Tuning a minibinder against a bacterial HPr domain-containing protein

The target is an HPr domain-containing protein from bacteria: MVEKEIWVENRLGLHARPAAQVAQLAQKFDGDIILEKDGARVNARDLLALLALDCPQGTRLVLRAIGPQAQEAAAAIFSLFARKFGEK

The starting design is a minibinder of 94 residues: SKEIEKETKEIYDKLSPKQQKLFDRIMKRARKRLPGYSEEEMIKIAYVLVKLIAKRPDLAEEDQDDETIDAMVDQAGKTVKNPEAFKHLLRLLQ

Predicted complex (target, then binder):
Amino acid sequence: MVEKEIWVENRLGLHARPAAQVAQLAQKFDGDIILEKDGARVNARDLLALLALDCPQGTRLVLRAIGPQAQEAAAAIFSLFARKFGEK
Amino acid sequence: SKEIEKETKEIYDKLSPKQQKLFDRIMKRARKRLPGYSEEEMIKIAYVLVKLIAKRPDLAEEDQDDETIDAMVDQAGKTVKNPEAFKHLLRLLQ
Repeated sequence: MVEKEIWVENRLGLHARPAAQVAQLAQKFDGDIILEKDGARVNARDLLALLALDCPQGTRLVLRAIGPQAQEAAAAIFSLFARKFGEK
Repeated sequence: SKEIEKETKEIYDKLSPKQQKLFDRIMKRARKRLPGYSEEEMIKIAYVLVKLIAKRPDLAEEDQDDETIDAMVDQAGKTVKNPEAFKHLLRLLQ
């Protein structure tokens, strides 16, 4: 299992476009990929659950990846957040 | 005739006029995109998406094109077929 803290750093937060990017990226990897905000856990492949978490700019999340591709999945998703989904 | 119709009316009547318009739009899209789904399932789709957009005003329907609404309908259709996922989503939206 890979566990990392990540932050939502783009101005608009995890709105529809970034949430779709996360879900689409997560679908490329086998295993479990979980995002957690304040104890609420969601499957990163689940667009509606990602939106329901409601993650504005500054939100701290815990990323957990489990399975044979856990390291690669965690690195890819971490990078996506770190580069602000290609937004300001 | 059906208890579902009574429950649907109770839910719908508690929505604001803007939310009622969104509900109706989602129902129309769901009927077109998900013809194998029951009326009850389509009502669940419309309800959960109205609740999601109420929690997330930035997803307001006035700025959403049909393609974006359709994508949310398709995803909600998958969620409705999974009772545990549906229950989990509703808990996130409370």

All structures and binding effects described here are computed predictions, not measurements.

What does I4V+H88N do? The binder's I4, in helix 1, has no lasting contact with the target, while its H88, in helix 6, hydrogen-bonds to the backbone of target R41. Predicted binding is improved, and this mutant becomes the running best. V4 stays out of contact and N88 keeps the hydrogen bond, so the contacts neither explain the gain nor show which replacement is responsible.

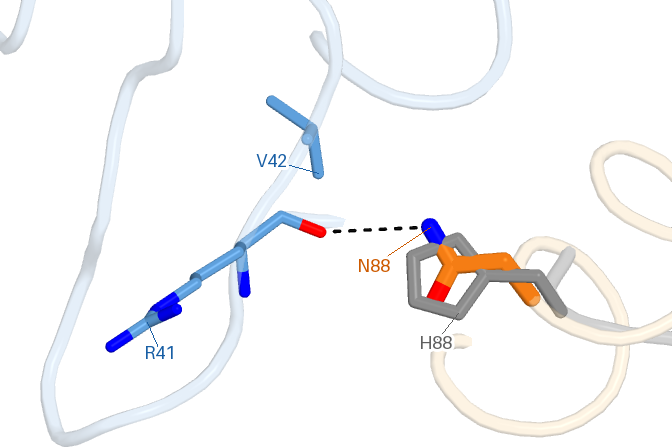
H88N beside target R41 and V42, with the old side chain gray, the new one orange and target residues blue. These views use one predicted model apiece and draw its polar contacts as dashes; the text goes by what most predictions agree on, which may be fewer bonds.

Can isoleucine stand in for leucine, as in L89I? The binder's L89, in helix 6, rests against target L48. Predicted binding is greatly reduced, so L89 stays. I89 still meets L48, but binder L92 loses target V42. Isoleucine branches closer to the backbone, which may disturb how this helix sits.

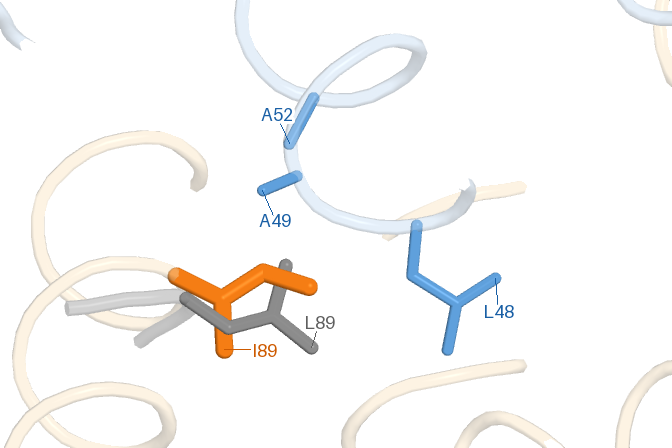
L89I with target L48, A49 and A52.

What happens when T79Y puts an aromatic ring in helix 5? The binder's T79 only grazes target D46 and L48. The result is a large reduction in predicted binding, and the mutant is dropped. It cannot be placed reliably on the target; perhaps tyrosine is too bulky for this edge of the interface.

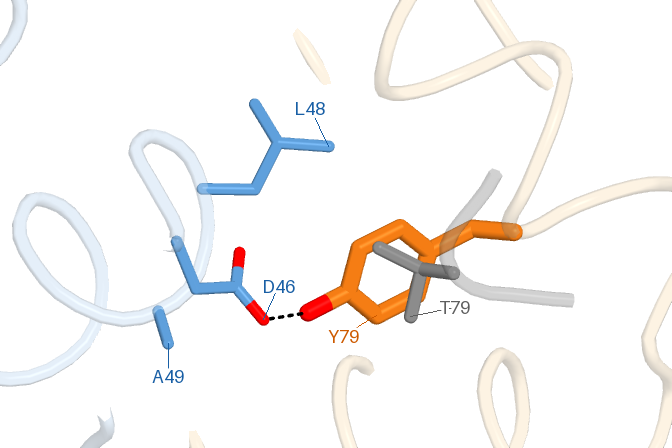
T79Y near target D46, L48 and A49.

How does K55L+R91Q fare? Binder K55, in helix 3, hydrogen-bonds to the backbone of target A52, and binder R91, in helix 6, brushes target R41. Predicted binding is sharply reduced, and the pair is not kept. No dependable bound structure emerges. A leucine side chain cannot form a hydrogen bond, but this mutant alone cannot separate the two replacements.

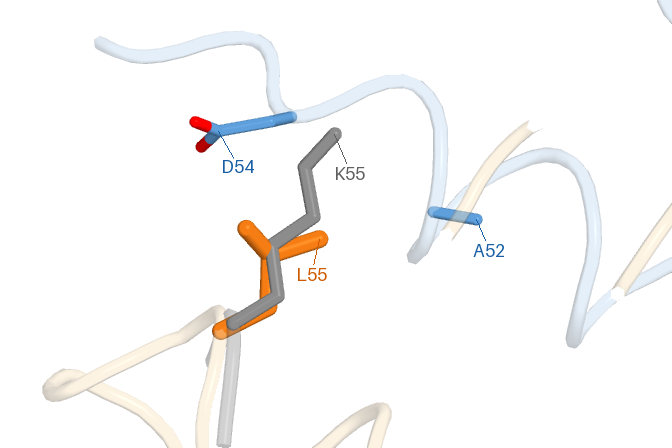
K55L with target A52 and D54.

What about enlarging one leucine and shrinking another, with L59F+L92A? Binder L59, in helix 4, touches target L51, and binder L92, in helix 6, lies against target V42, A49 and A52. Predicted binding is much reduced, so both leucines remain. F59 finds no stable contact, A92 only skims A52, and the binder shifts. Binder L52 gains target L48 and binder T68 gains target A16, but binder L93 leaves target A52. Binder R56 trades its hydrogen bond to the backbone of target L51 for one to L12 and stops lying against target D54. Either replacement could have removed a hydrophobic anchor.

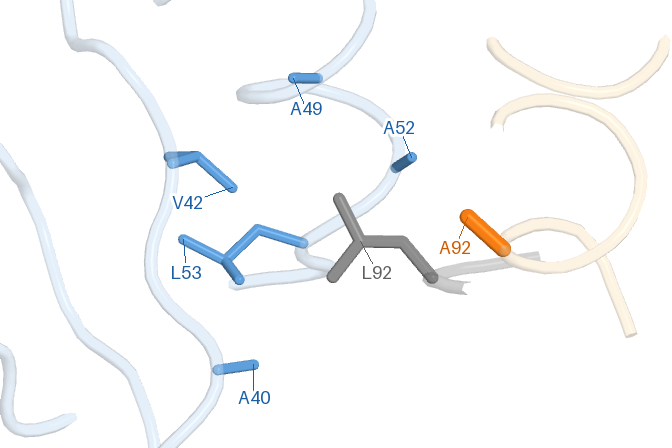
L92A among target A40, V42, A49, A52 and L53.

What follows from K55F+L89R? In the running best, K55 bonds to the backbone of target A52 and L89 leans on target L48. Here predicted binding is reduced by a wide margin, and neither replacement is kept. The mutant has no trustworthy placement. A charge beside the nonpolar L48 and the loss of lysine's hydrogen bond are both plausible causes.

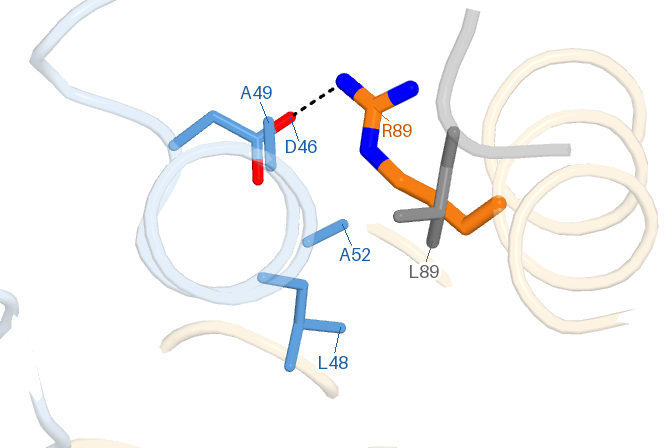
L89R with target D46, L48, A49 and A52.

Does a charged side chain suit helix 4, as in L59K? The binder's L59 makes a hydrophobic contact with target L51. Predicted binding is reduced, and the running best stands. The binder moves: its K59 and E62 meet target L12, its D63 hydrogen-bonds to target H15, and its L52 reaches target L48. Meanwhile its R56 loses the backbone bond to target L51 and its packing against target D54, and its L93 leaves target A52. The new contacts apparently do not repay those lost.

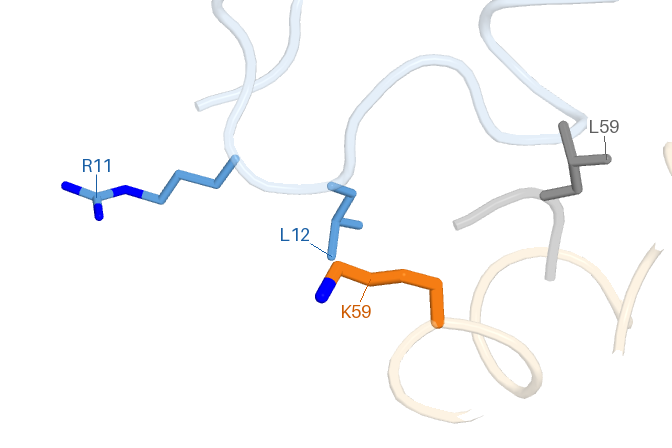
L59K near target R11 and L12, with the previous binder superimposed on the mutant's pose.

And if L59Y replaces the same leucine, next to target L51, with tyrosine? This also gives reduced predicted binding and is set aside. Y59 has no lasting partner, and the binder slides so that its L52 touches target L48 and its T68 and M72 touch target A16. Its R56 gives up the backbone bond to target L51, along with the packing and salt bridge to target D54. Phenylalanine, lysine and tyrosine at 59 all come with a shift, suggesting that leucine's fit against L51 holds the binder in register.

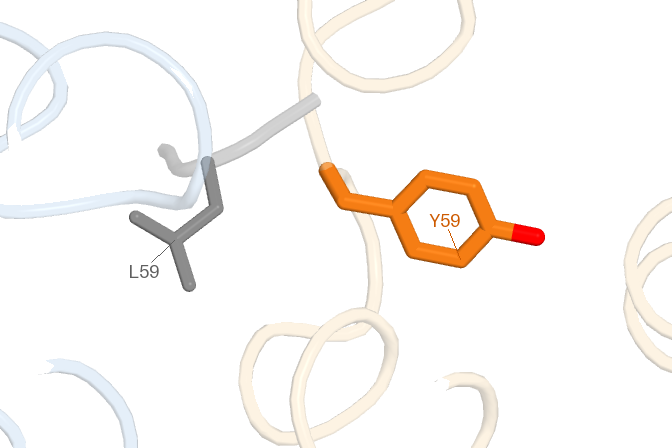
L59Y with the previous binder superimposed on the mutant's pose and no target residue near enough to draw.

What does a small polar residue do in L92S? The binder's L92 spans V42 on a target strand and A49 and A52 on a target helix. Predicted binding is greatly reduced, so leucine is retained. No reliable complex is predicted. Serine, like alanine before it, is probably too short to cover this nonpolar patch.

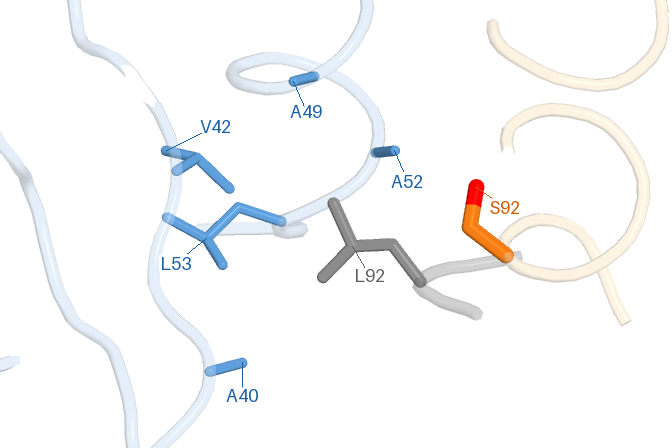
L92S among target A40, V42, A49, A52 and L53.

Is one positive residue as good as another in R56K? From a binder loop, R56 hydrogen-bonds to the backbone of target L51 and lies along target D54, forming a salt bridge with it. The swap brings a large reduction in predicted binding and is discarded. The mutant's position on the target is uncertain. Lysine keeps the charge, but arginine's broad, flat guanidinium group may be needed to engage backbone and carboxylate together.

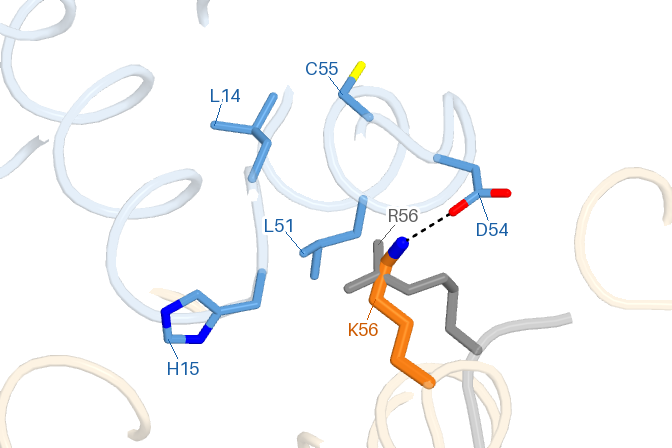
R56K with target L14, H15, L51, D54 and C55.

How does helix 6 respond to N88Y? The binder's N88 hydrogen-bonds to the backbone of target R41. Predicted binding is reduced, and N88 stays. Y88 makes that bond too, but binder Q75 loses target L47 and binder L92 loses target V42. The larger ring may nudge the neighboring packing apart.

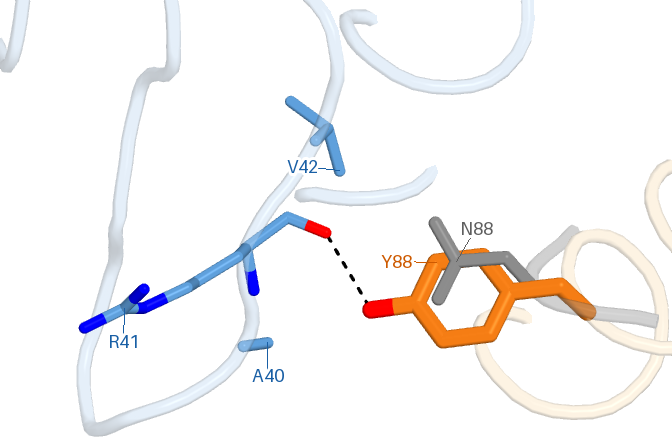
N88Y beside target A40, R41 and V42.

Does shortening a side chain by one carbon matter in Q75N? Binder Q75, in helix 5, sits against target L47 and L48. Predicted binding is essentially unchanged, and the running best keeps Q75. N75 touches the same leucines, so either amide seems long enough for the job.

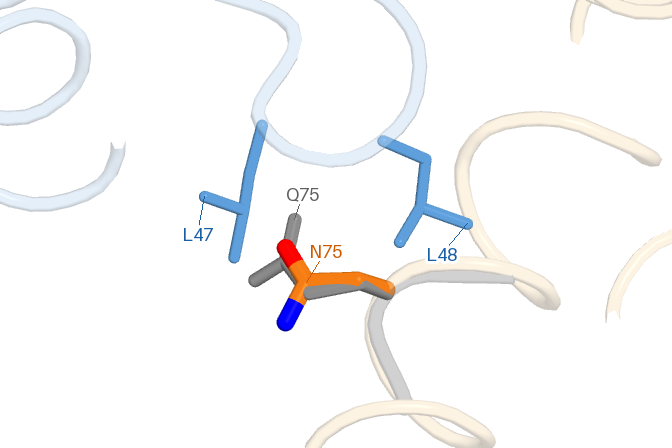
Q75N with target L47 and L48.

What does R91Q do by itself? The binder's R91 makes only glancing contact with target R41. Predicted binding is greatly improved, and R91Q joins I4V+H88N in the running best. Q91 has no steady partner, yet binder L59 gains target A16, and binder M72 gains target L47 and L48. Removing a positive charge near R41 may relieve repulsion and let the binder settle closer. In hindsight, K55L looks like the damaging part of K55L+R91Q.

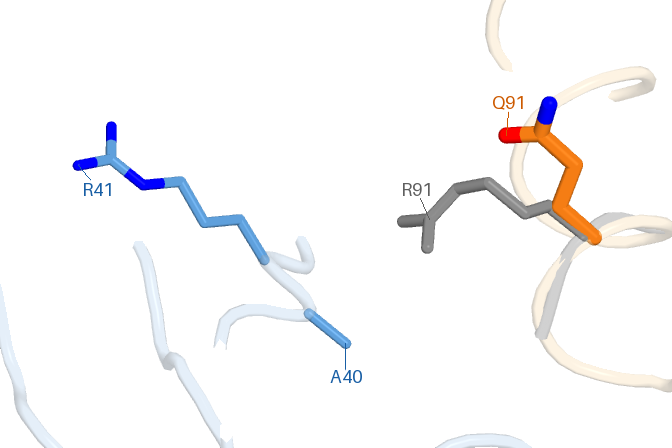
R91Q near target A40 and R41.

What if N88H now restores the original histidine? In the new running best, N88 has no persistent target contact. Predicted binding is sharply reduced, so asparagine remains. H88 bonds to the backbone of target R41 and touches target V42, but binder M72 loses target L47 and binder Q75 loses target D46. As with tyrosine, a ring here seems to cost packing along helix 5. This suggests that H88N contributed to the first mutant's gain.

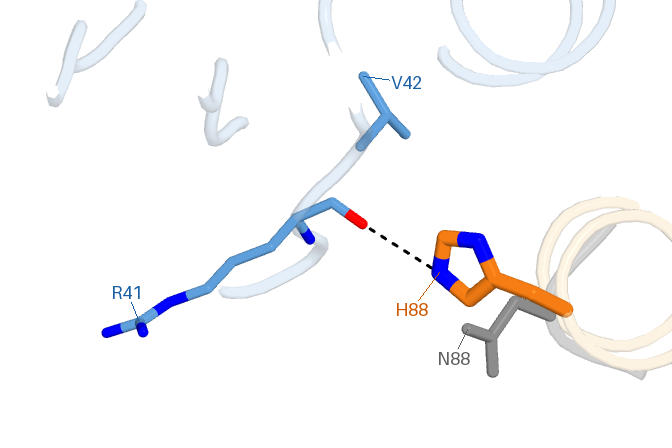
N88H beside target R41 and V42.

What comes of a longer, nonpolar side chain in T68L? Binder T68, in helix 5, scarcely reaches target A16. Predicted binding is much reduced, and the replacement is left out. L68 does settle against A16, and binder K55 gains a hydrogen bond to the backbone of target A52, but binder M72 and Q75 lose target L47 and D46, respectively. Extra bulk at 68 may lever the rest of the helix away.

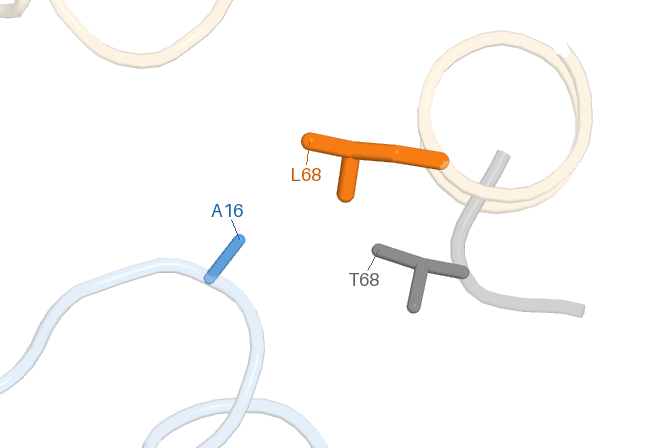
T68L with target A16.

How does M72S+L89M turn out? Binder M72, in helix 5, covers target L47 and L48, and binder L89 also meets L48. Predicted binding is reduced substantially, leaving the running best as it is. S72 just brushes L48, while M89 contacts target L48 and A49. Binder K55 and N88 gain hydrogen bonds to the target backbone at A52 and R41, but binder L59 loses target A16 and binder Q75 loses target D46. Uncovering the target's leucines is a plausible cost, though neither replacement is tested alone.

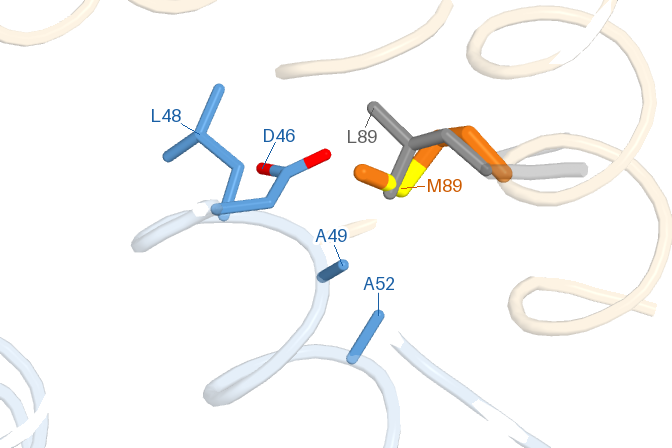
L89M with target D46, L48, A49 and A52.

What is the effect of Q75K+L89F? Binder Q75 lies across target D46, L47 and L48, with binder L89 also against L48. This mutant shows greatly reduced predicted binding and is not carried forward. Lysine could in principle pair with D46, but there is no credible bound arrangement to inspect. Either new side chain might crowd L48.

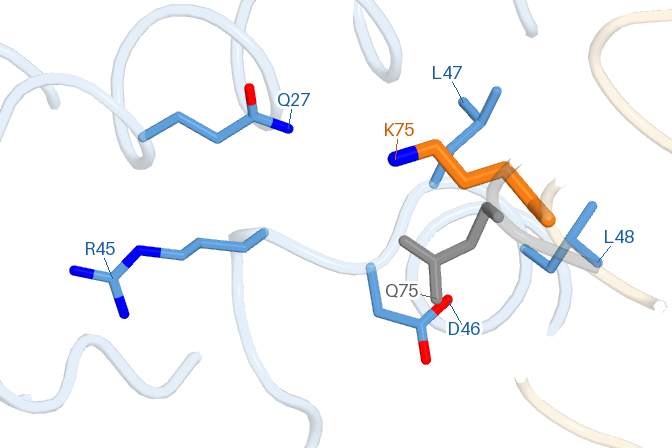
Q75K near target Q27, R45, D46, L47 and L48.

Where does M72V+L93Y lead? Binder M72 contacts target L47 and L48, and binder L93, in helix 6, rests on target A52. Predicted binding is heavily reduced, and both replacements are dropped. V72 keeps only L47, Y93 has no steady contact, and the binder changes position. Its L59 leaves target A16 for L12 and H15, its Q64 hydrogen-bonds to H15, and its R56 loses the backbone bond to target L51 and the packing against target D54. Valine may be too short, tyrosine too large, or both.

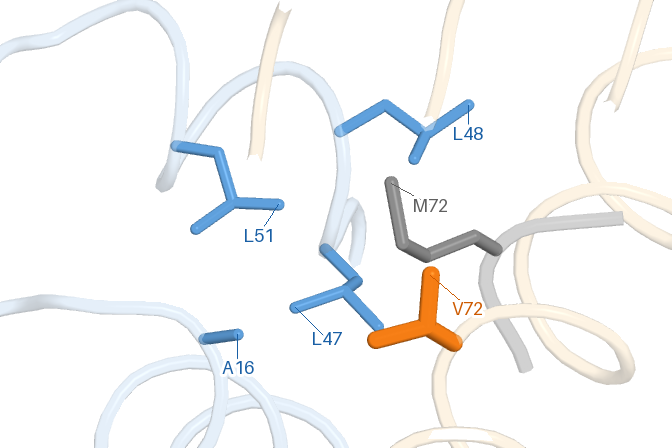
M72V with target A16, L47, L48 and L51.

What does L52Y+Q64I bring? Binder L52, in helix 3, nestles against target L51 and A52, while binder Q64, in a loop, lightly touches target A16. Predicted binding is greatly reduced, and the pair is rejected. The mutant cannot be positioned with confidence. Tyrosine may overfill the space at 52, although a cost from Q64I cannot be excluded.

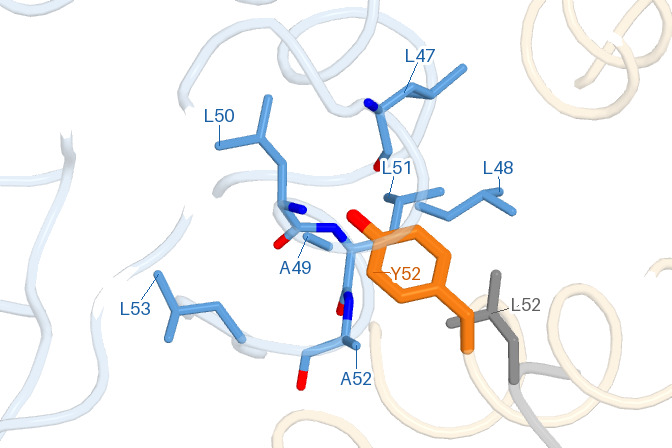
L52Y with target residues L47 through L53, the mutant being superimposed on the earlier design's pose.

The best design overall carries I4V+H88N+R91Q, and its predicted binding is greatly improved over the start, with a confidently modelled interface. Its sequence is: SKEVEKETKEIYDKLSPKQQKLFDRIMKRARKRLPGYSEEEMIKIAYVLVKLIAKRPDLAEEDQDDETIDAMVDQAGKTVKNPEAFKNLLQLLQ

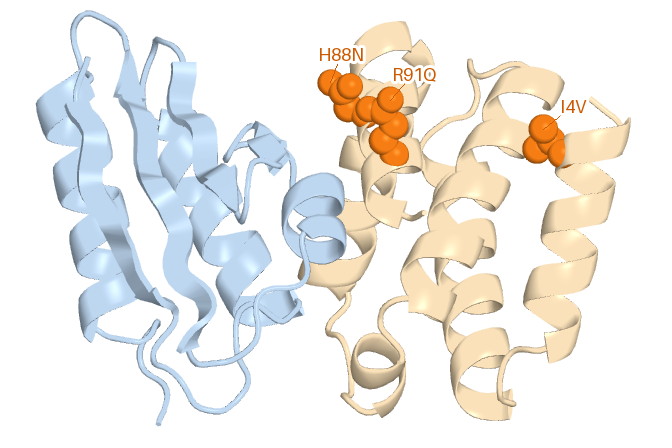
The whole final complex, with the target pale blue, the binder pale orange and side chains that differ from the start shown as orange spheres.

The predictions favor a binder that covers the target's nonpolar helix surface with closely fitting, nonaromatic side chains. Binder leucines 49 and 89 meet target L48, leucine 52 meets target L51 and A52, leucine 59 bridges target A16 and L51, leucine 92 spans target V42, A49 and A52, and leucine 93 rests on A52. Binder M72 and Q75 cover target L47 and L48, and asparagine also appears acceptable at 75.

Around this core, the predictions favor arginine at binder position 56, where it engages target D54 and the backbone of target L51. Binder K55 lies against target A52, and binder E62 hydrogen-bonds to target H15, though E62, like binder L49, is never varied. Near target R41, the preferred binder residues are neutral amides: asparagine at 88 and glutamine at 91.

The predictions argue against a ring at binder position 88, arginine at 91, added bulk at 68 or 79, lysine at 56, and the replacements tried for leucines 59, 89 and 92. They also caution against prizing a new contact for its own sake, since several mutants gain one while losing packing elsewhere and are predicted to bind less well.